# Side-chain replacements in a nanobody against bacterial methionine–tRNA ligase

The starting design is a 113-residue nanobody that sits across a patch of strands, loops and helix on bacterial methionine–tRNA ligase, the enzyme that loads methionine onto its tRNA. All structures and binding effects here are computed, and none comes from an experiment.

Target sequence: MNEENKVENKVDEVVEEGVSDVSLGASDTPTETSATEVTFEEFAKLEIKIGTIKTVEVVEGADKLLRLEVDFGTEERQIVSGIREYFIDPQELVGKQNPFITNLKPRVIRGLESQGMILAAHNGEDFALLDPNVPLPAGTIVR

Starting nanobody: EVQLVESGGGVVQPGGSLRLSCVASRIPFSLIAMAWYRQTPGNQRDWLATILADGDATYADSVKGRFTVSRDNAKNTVYLQMNSLRPEDTALYYCRDQFYRYWGQGTLVTVSS

Here is the predicted structure of the unmutated complex.
Amino acid sequence: MNEENKVENKVDEVVEEGVSDVSLGASDTPTETSATEVTFEEFAKLEIKIGTIKTVEVVEGADKLLRLEVDFGTEERQIVSGIREYFIDPQELVGKQNPFITNLKPRVIRGLESQGMILAAHNGEDFALLDPNVPLPAGTIVR
Amino acid sequence: EVQLVESGGGVVQPGGSLRLSCVASRIPFSLIAMAWYRQTPGNQRDWLATILADGDATYADSVKGRFTVSRDNAKNTVYLQMNSLRPEDTALYYCRDQFYRYWGQGTLVTVSS
């Protein structure tokens, strides 16, 4: 929780308003809707781990997708990601370490189960995956 | 002063074999995946094989069954055993570290009768 004050502010209620009509129950509700800050407890619900990419394949029929096999130490996972267009030779990714979110609900993408999400940075023109600054054991927790 | 130094290139007849070596210095070699590439004049470097720190290896289809990558972490060395060589295997061969992305200088392999 950012601050106790912010928690208390989230309980704001609709104030009565002079409505110009029987538009009725409506309309002028000064409800606060702030969700731009998260608490530490909310952040801590994410599992983010360093994974080592073991294999990379282009998904047949889906020119924007890569299928990754990723080692997290005690397990390996398939992760499907829309990053194909950023790599002339995707085989450069084999052996790369990257942070991954590992506790998203699995999704099926083009018939392939994806068991996590690779973290990346993108600003509309530039794209980058992320490196740890030194090699780490696969499965190392990011906090 | 990270250095990757390839060696073992040379001239060999079709059907022959060569073993390339790449000695790495000043990187934490035992923690890092290593790869072999090759390049012919006027072309991009082609990926051939990658070996992970734990010894698991993957290969390009063009070399599966003929080339074997291995590593000796005590010697900071990665190897490429090349068998059943053909004229189209003639190239400069490079090793690459897959974490910091350093390249070696290359060693020339010529397959010629």

Residues are numbered sequentially along each chain, without an antibody numbering scheme.

The binder's CDR1 loop gathers P28, L31 and I32 around target P135, and its framework residue W47 rests against target Q91. In CDR2, T50 meets target V94, while L52 and D56 flank target K54, with D56 forming a salt bridge. In CDR3, Q98 hydrogen-bonds to the backbone of target V94, F99 lies against target Q97, P132, V134 and P135, and R101 pairs with target D131.

Each round makes one replacement in the current lead, the best design so far, and is judged against it.

## Round 1: R101P

Problem: Binder R101, in CDR3, forms a salt bridge with target D131. What happens when proline takes its place?

Solution: The replacement is predicted to impair binding severely and is dropped. The nanobody can no longer be placed on the target with confidence. Proline removes the charge, but it also restricts the backbone and lacks an amide hydrogen, so it may distort the loop.

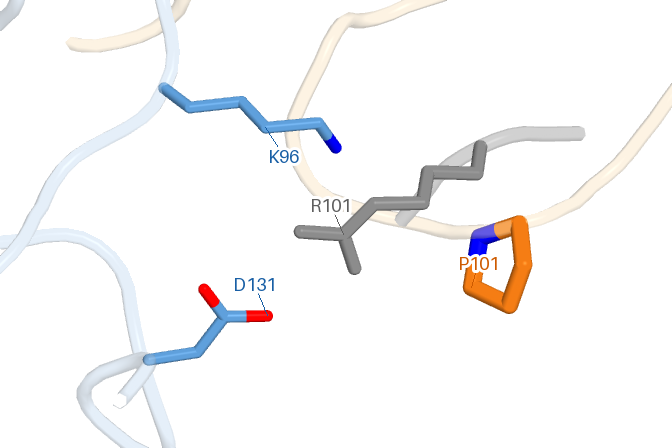
R101P near target K96 and D131, with the old side chain in gray, the new one in orange and target residues in blue. Throughout, dashed lines are the polar contacts of just the one model drawn; the text counts only contacts that most of the models share.

## Round 2: R101G

Problem: How does the design fare if the same arginine, paired with target D131, becomes glycine?

Solution: Predicted binding is essentially unchanged, and the current lead stays. G101 makes no lasting target contact, while binder Y37 gains a hydrogen bond to target D89 that may compensate. The salt bridge appears dispensable, which points to backbone restriction as proline's problem.

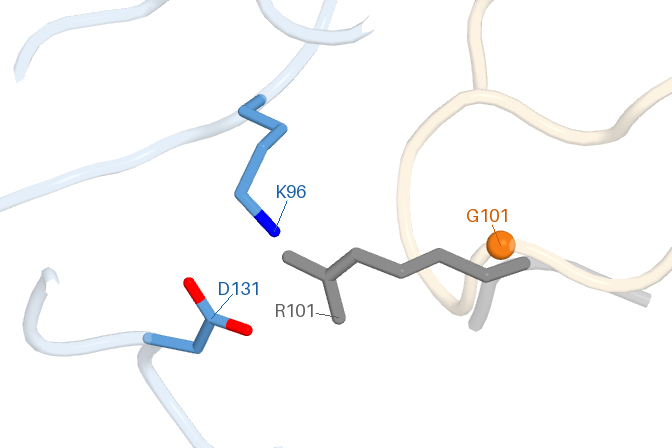
R101G beside target K96 and D131.

## Round 3: Q98G

Problem: Binder Q98, in CDR3, hydrogen-bonds to the backbone of target V94. What does glycine do here?

Solution: This variant is a far poorer predicted binder and is set aside. G98 only grazes target G95 and K96. Binder Y100 settles against target P135, but binder D54 and D56 come close to target D71 and E76 respectively, bringing negative charges together. Losing the hydrogen bond probably lets the nanobody shift into a less favorable position.

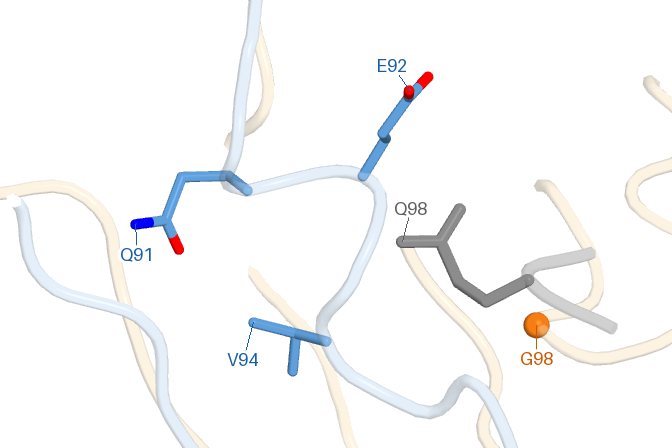
Q98G with target Q91, E92 and V94.

## Round 4: I32L

Problem: Binder I32, in CDR1, rests against target P135. How does its isomer leucine compare?

Solution: The replacement is predicted to be tolerated, without a gain, so I32 remains. L32 only brushes target P135 and binder P28 loses its hold there, while binder Y100 moves against that proline. One nonpolar contact seems to make up for the others.

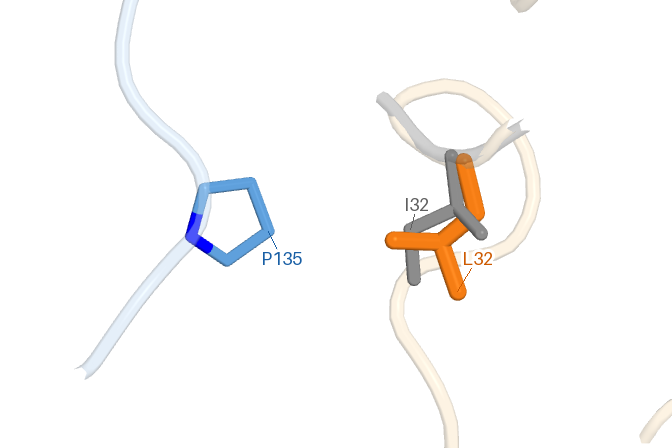
I32L next to target P135.

## Round 5: R96Y

Problem: Binder R96, at the base of CDR3, makes only glancing contact with target E92. What follows from a change to tyrosine?

Solution: Affinity is expected to fall sharply, and the arginine is kept. No reliable bound arrangement emerges. So light a contact does not explain the loss. Arginine may support the loop's shape or offer useful positive charge near the acidic E92.

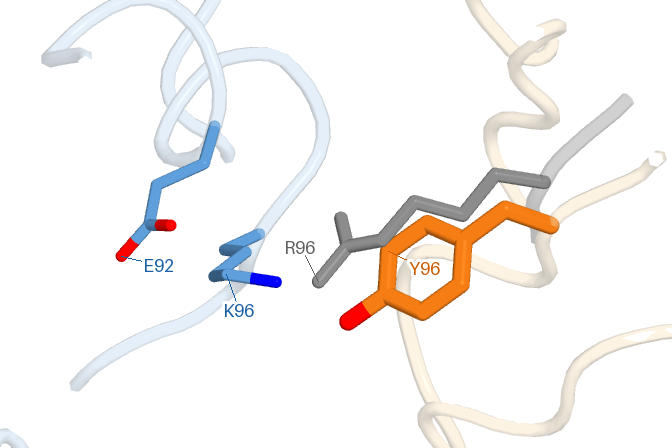
R96Y alongside target E92 and K96.

## Round 6: L31M

Problem: Binder L31, in CDR1, lies against target P135. What is the effect of methionine?

Solution: L31M is predicted to improve binding and becomes the current lead. M31 keeps the contact with target P135 and also reaches L136. Its longer, unbranched side chain probably covers more of this nonpolar stretch.

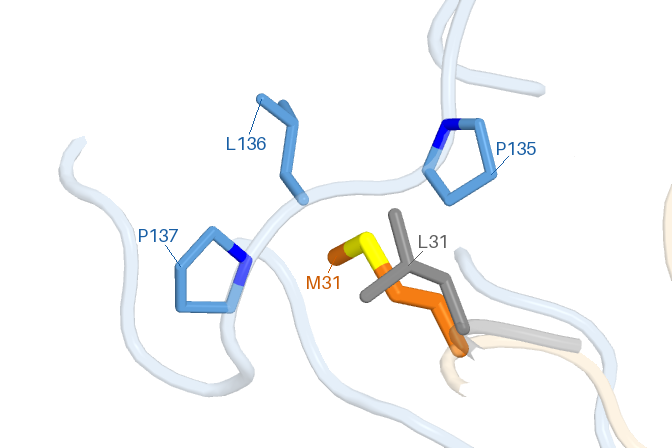
L31M with target P135, L136 and P137.

## Round 7: T50N

Problem: Binder T50, in CDR2, sits against target V94. How does asparagine behave in that spot?

Solution: The replacement is expected to enhance affinity, and the current lead now carries both L31M and T50N. N50 stays against target V94 and adds a hydrogen bond to target Q91. Binder Y37 also leans on target D89 and hydrogen-bonds to it, while binder A33 loses contact with target G95. The amide seems well suited to a spot where a polar neighbor adjoins a nonpolar one.

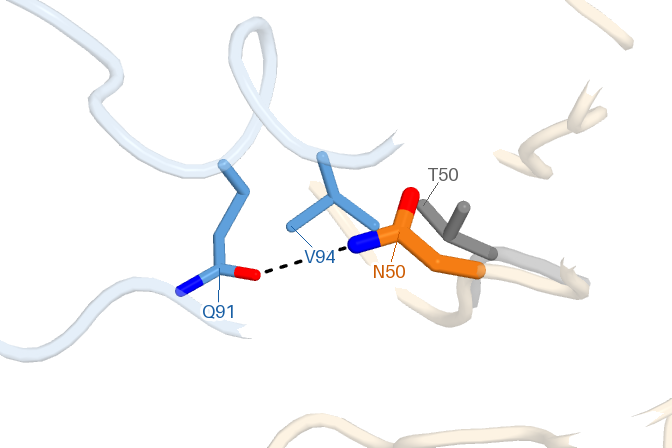
T50N near target Q91 and V94.

## Round 8: Q98Y

Problem: In the current lead, binder Q98 hydrogen-bonds to the backbone of both target Q91 and V94. What if it becomes tyrosine?

Solution: Tyrosine is predicted to be highly damaging and is not adopted. The model finds no convincing way to seat the nanobody. A bulky ring probably cannot reproduce the amide's bonds to the backbone. Taken with glycine, this suggests that the position needs both the right reach and the right polar group.

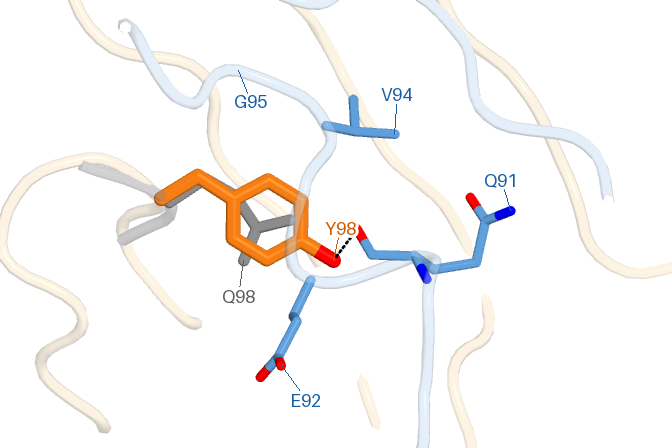
Q98Y among target Q91, E92, V94 and G95.

## Round 9: R96H

Problem: Binder R96 still just skims target E92. How does histidine compare there?

Solution: The variant is far inferior by the score, so R96 stays. H96 holds no consistent target contact, and binder Y37 no longer rests against target D89. Histidine is shorter and mostly uncharged at neutral pH, so, like tyrosine, it may lack the reach or charge that arginine supplies.

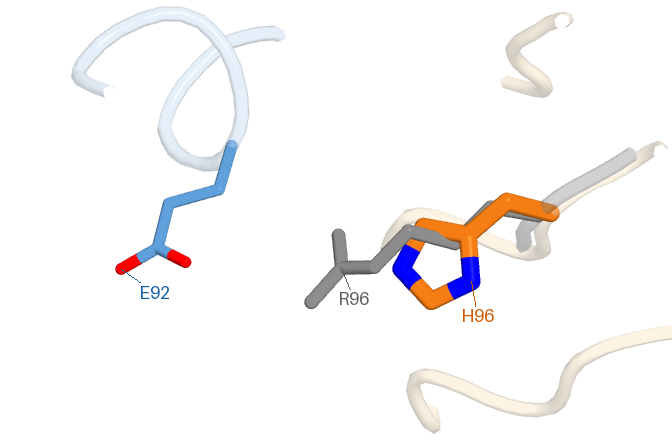
R96H beside target E92.

## Round 10: L52M

Problem: Binder L52, in CDR2, lies along target K54. What does methionine make of this site?

Solution: The two designs are about level as predicted binders, and leucine is retained. M52 keeps the contact with target K54 and adds one with G95. Either side chain can presumably cover the lysine's hydrocarbon stem, and the extra contact brings no evident benefit.

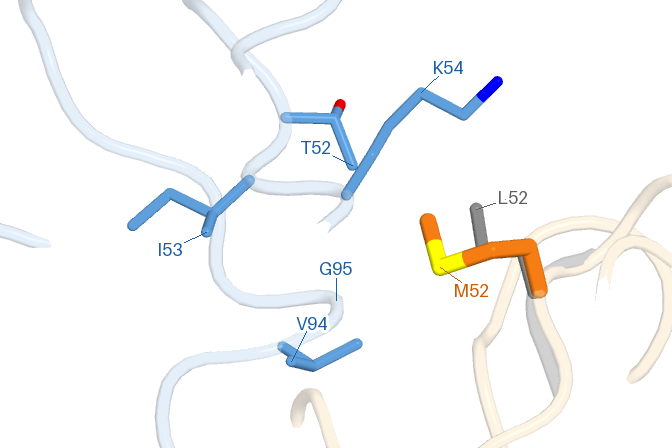
L52M with target T52, I53, K54, V94 and G95.

## Round 11: Y100F

Problem: Binder Y100, in CDR3, lightly brushes target N133, V134 and P135. What happens when phenylalanine replaces it, removing the hydroxyl?

Solution: The change is predicted to be neutral and is not carried forward. F100 sits against target P135. The hydroxyl appears to contribute little, and either ring seems acceptable beside the proline.

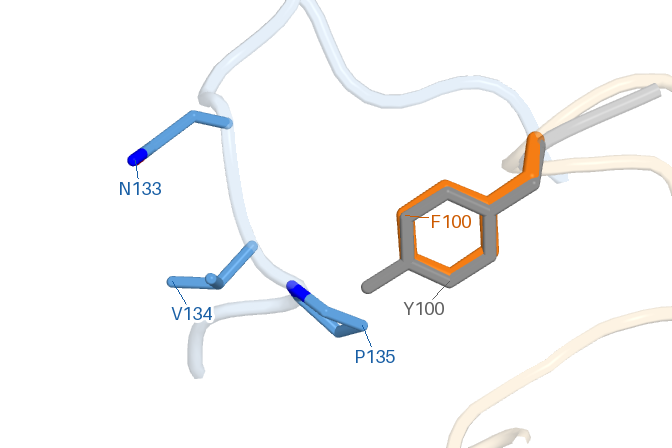
Y100F near target N133, V134 and P135.

## Round 12: F99R

Problem: Binder F99, in CDR3, nestles against target Q97, P132, V134 and P135. How does arginine fare in its place?

Solution: A large loss of affinity is expected, and the replacement is discarded. The position of the bound nanobody becomes uncertain. Arginine probably suits this mostly nonpolar site badly, since it trades a flat ring for a charged group that is costly to bury.

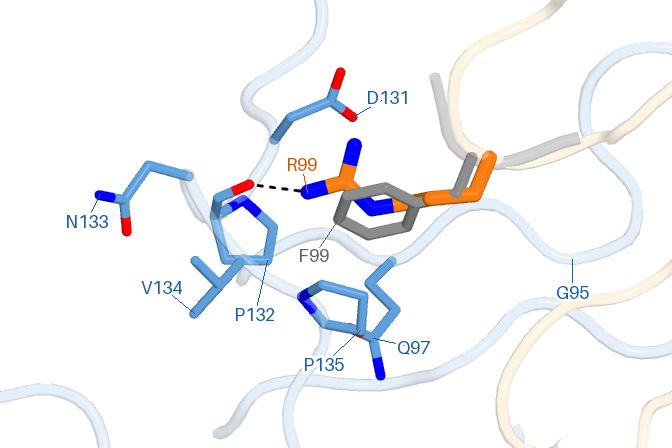
F99R among target G95, Q97, D131, P132, N133, V134 and P135.

## Round 13: F99L

Problem: What if the same phenylalanine, with its contacts to target Q97, P132, V134 and P135, becomes leucine?

Solution: Leucine is predicted to impair binding greatly, so F99 remains. Of those target residues, L99 holds only P135. Being nonpolar is apparently not enough, as the smaller side chain cannot span the site.

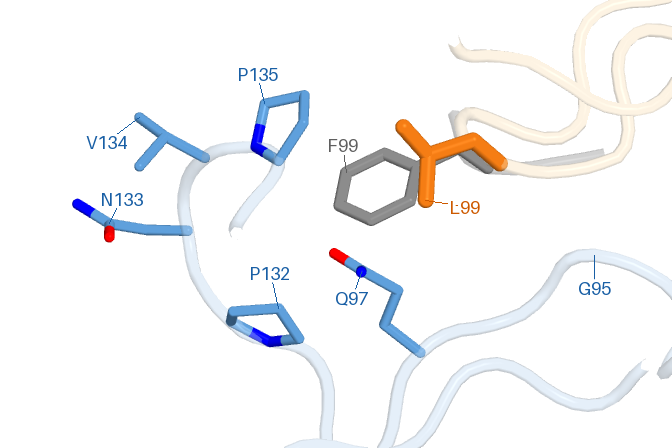
F99L with target G95, Q97, P132, N133, V134 and P135.

## Round 14: R101P

Problem: In the current lead, binder R101 pairs with target D131 and also lies near the positively charged target K96. What does proline do in this setting?

Solution: The result is again a much poorer predicted binder, and the current lead stands. P101 keeps no stable target contact. Removing the like charge near K96 does not rescue it, and glycine's earlier tolerance still suggests a backbone problem.

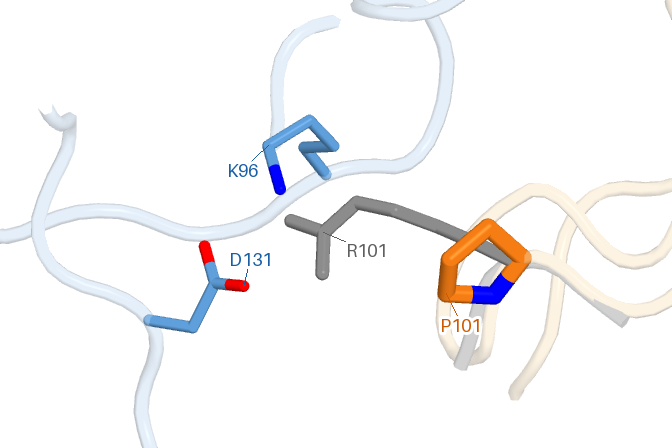
R101P beside target K96 and D131.

## Round 15: N50I

Problem: Binder N50 hydrogen-bonds to target Q91 and rests against V94. What comes of switching to isoleucine?

Solution: Isoleucine is expected to reduce affinity, and asparagine is kept. I50 still meets target V94 but cannot form the hydrogen bond, and binder Y37 stops leaning on target D89. Since threonine, asparagine and isoleucine all contact V94, asparagine's advantage likely comes from the bond to Q91 and the accompanying fit of Y37.

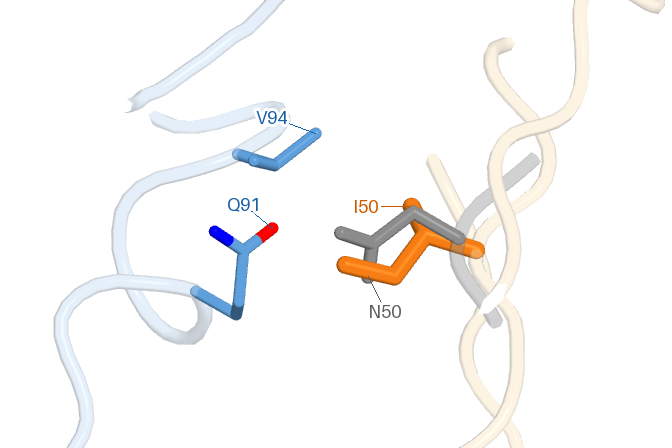
N50I next to target Q91 and V94.

## Round 16: F99W

Problem: Binder F99 spans target Q97, P132, V134 and P135. How does the larger ring system of tryptophan compare?

Solution: By the score, tryptophan is greatly inferior, and it is not retained. W99 touches the same target residues, so the contacts alone do not account for the drop. Its extra bulk may strain the fit. Together with leucine and arginine, it suggests a site closely matched to phenylalanine.

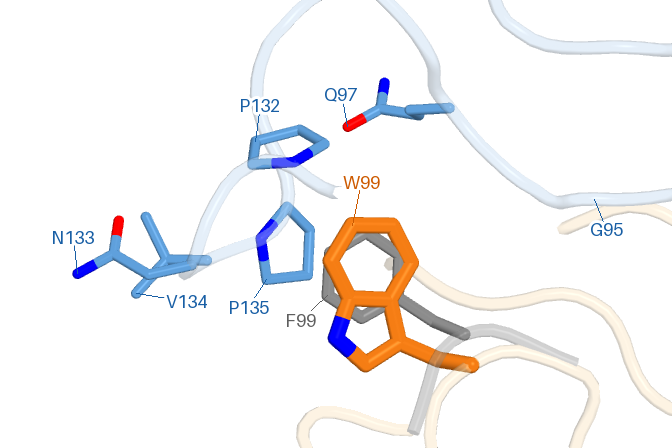
F99W with target G95, Q97, P132, N133, V134 and P135.

## Round 17: R96Y

Problem: Binder R96 remains at the fringe of target E92. What does tyrosine do now that M31 and N50 are present?

Solution: The replacement is once more predicted to be very damaging, and R96 stays. Y96 finds no persistent partner on the target, and binder Y37 no longer lies against target D89, as happened with histidine. The arginine may help organize the binder's surface, though the reason remains uncertain.

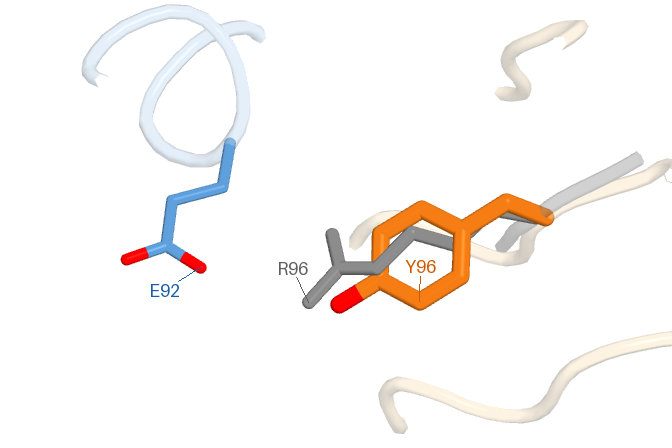
R96Y near target E92.

## Round 18: Y100M

Problem: Binder Y100 sits loosely by target N133, V134 and P135. What is the effect of methionine here?

Solution: Methionine is predicted to impair binding, so tyrosine is kept. M100 makes no sustained target contact. Because phenylalanine is tolerated, an aromatic ring probably matters, either for meeting P135 or for steadying CDR3.

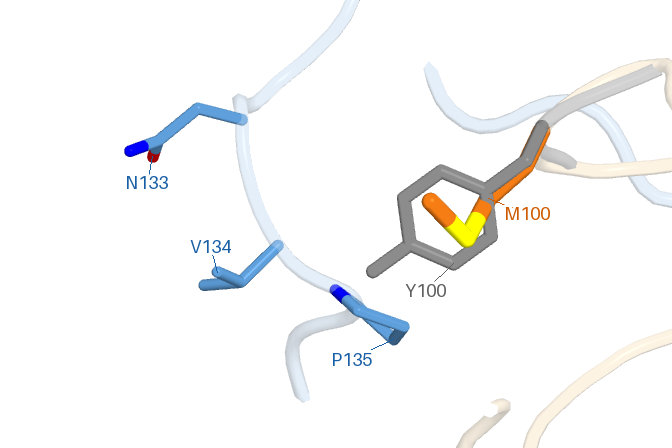
Y100M alongside target N133, V134 and P135.

## The resulting design

The best design carries L31M and T50N. It is a better predicted binder than the starting nanobody, and its interface is modelled with confidence.

Final nanobody: EVQLVESGGGVVQPGGSLRLSCVASRIPFSMIAMAWYRQTPGNQRDWLANILADGDATYADSVKGRFTVSRDNAKNTVYLQMNSLRPEDTALYYCRDQFYRYWGQGTLVTVSS

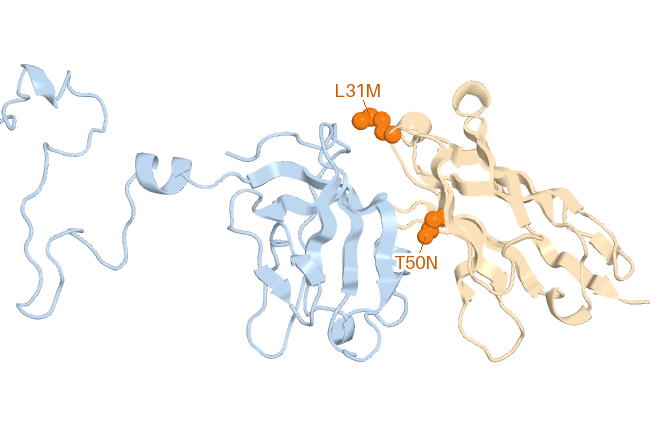
The whole final complex, with the target in pale blue, the binder in pale orange and the side chains changed by L31M and T50N as orange spheres.

## What this target wants from a binder

The predictions favor nonpolar cover around target P135. Binder F99 is central, with a ring that spans target Q97, P132, V134 and P135. Binder P28 and I32 join it at the proline, and methionine at 31 extends the cover to target L136. Position 100 does best with an aromatic ring, either tyrosine or phenylalanine.

Around target D89, Q91 and V94, the predictions favor well-placed hydrogen bonds. Binder Q98 engages the backbone of target Q91 and V94, N50 bonds to target Q91 with W47 resting nearby, and Y37 bonds to target D89. At target K54, either leucine or methionine serves at binder position 52, beside the salt bridge from D56. Arginine is preferred at binder position 96 despite its faint contact, whereas the salt bridge from R101 appears optional.

The replacements to avoid, according to the predictions, are leucine, tryptophan or arginine at binder position 99, glycine or tyrosine at 98, histidine or tyrosine at 96, and proline at 101. Isoleucine at 50 and methionine at 100 carry smaller but clear predicted costs.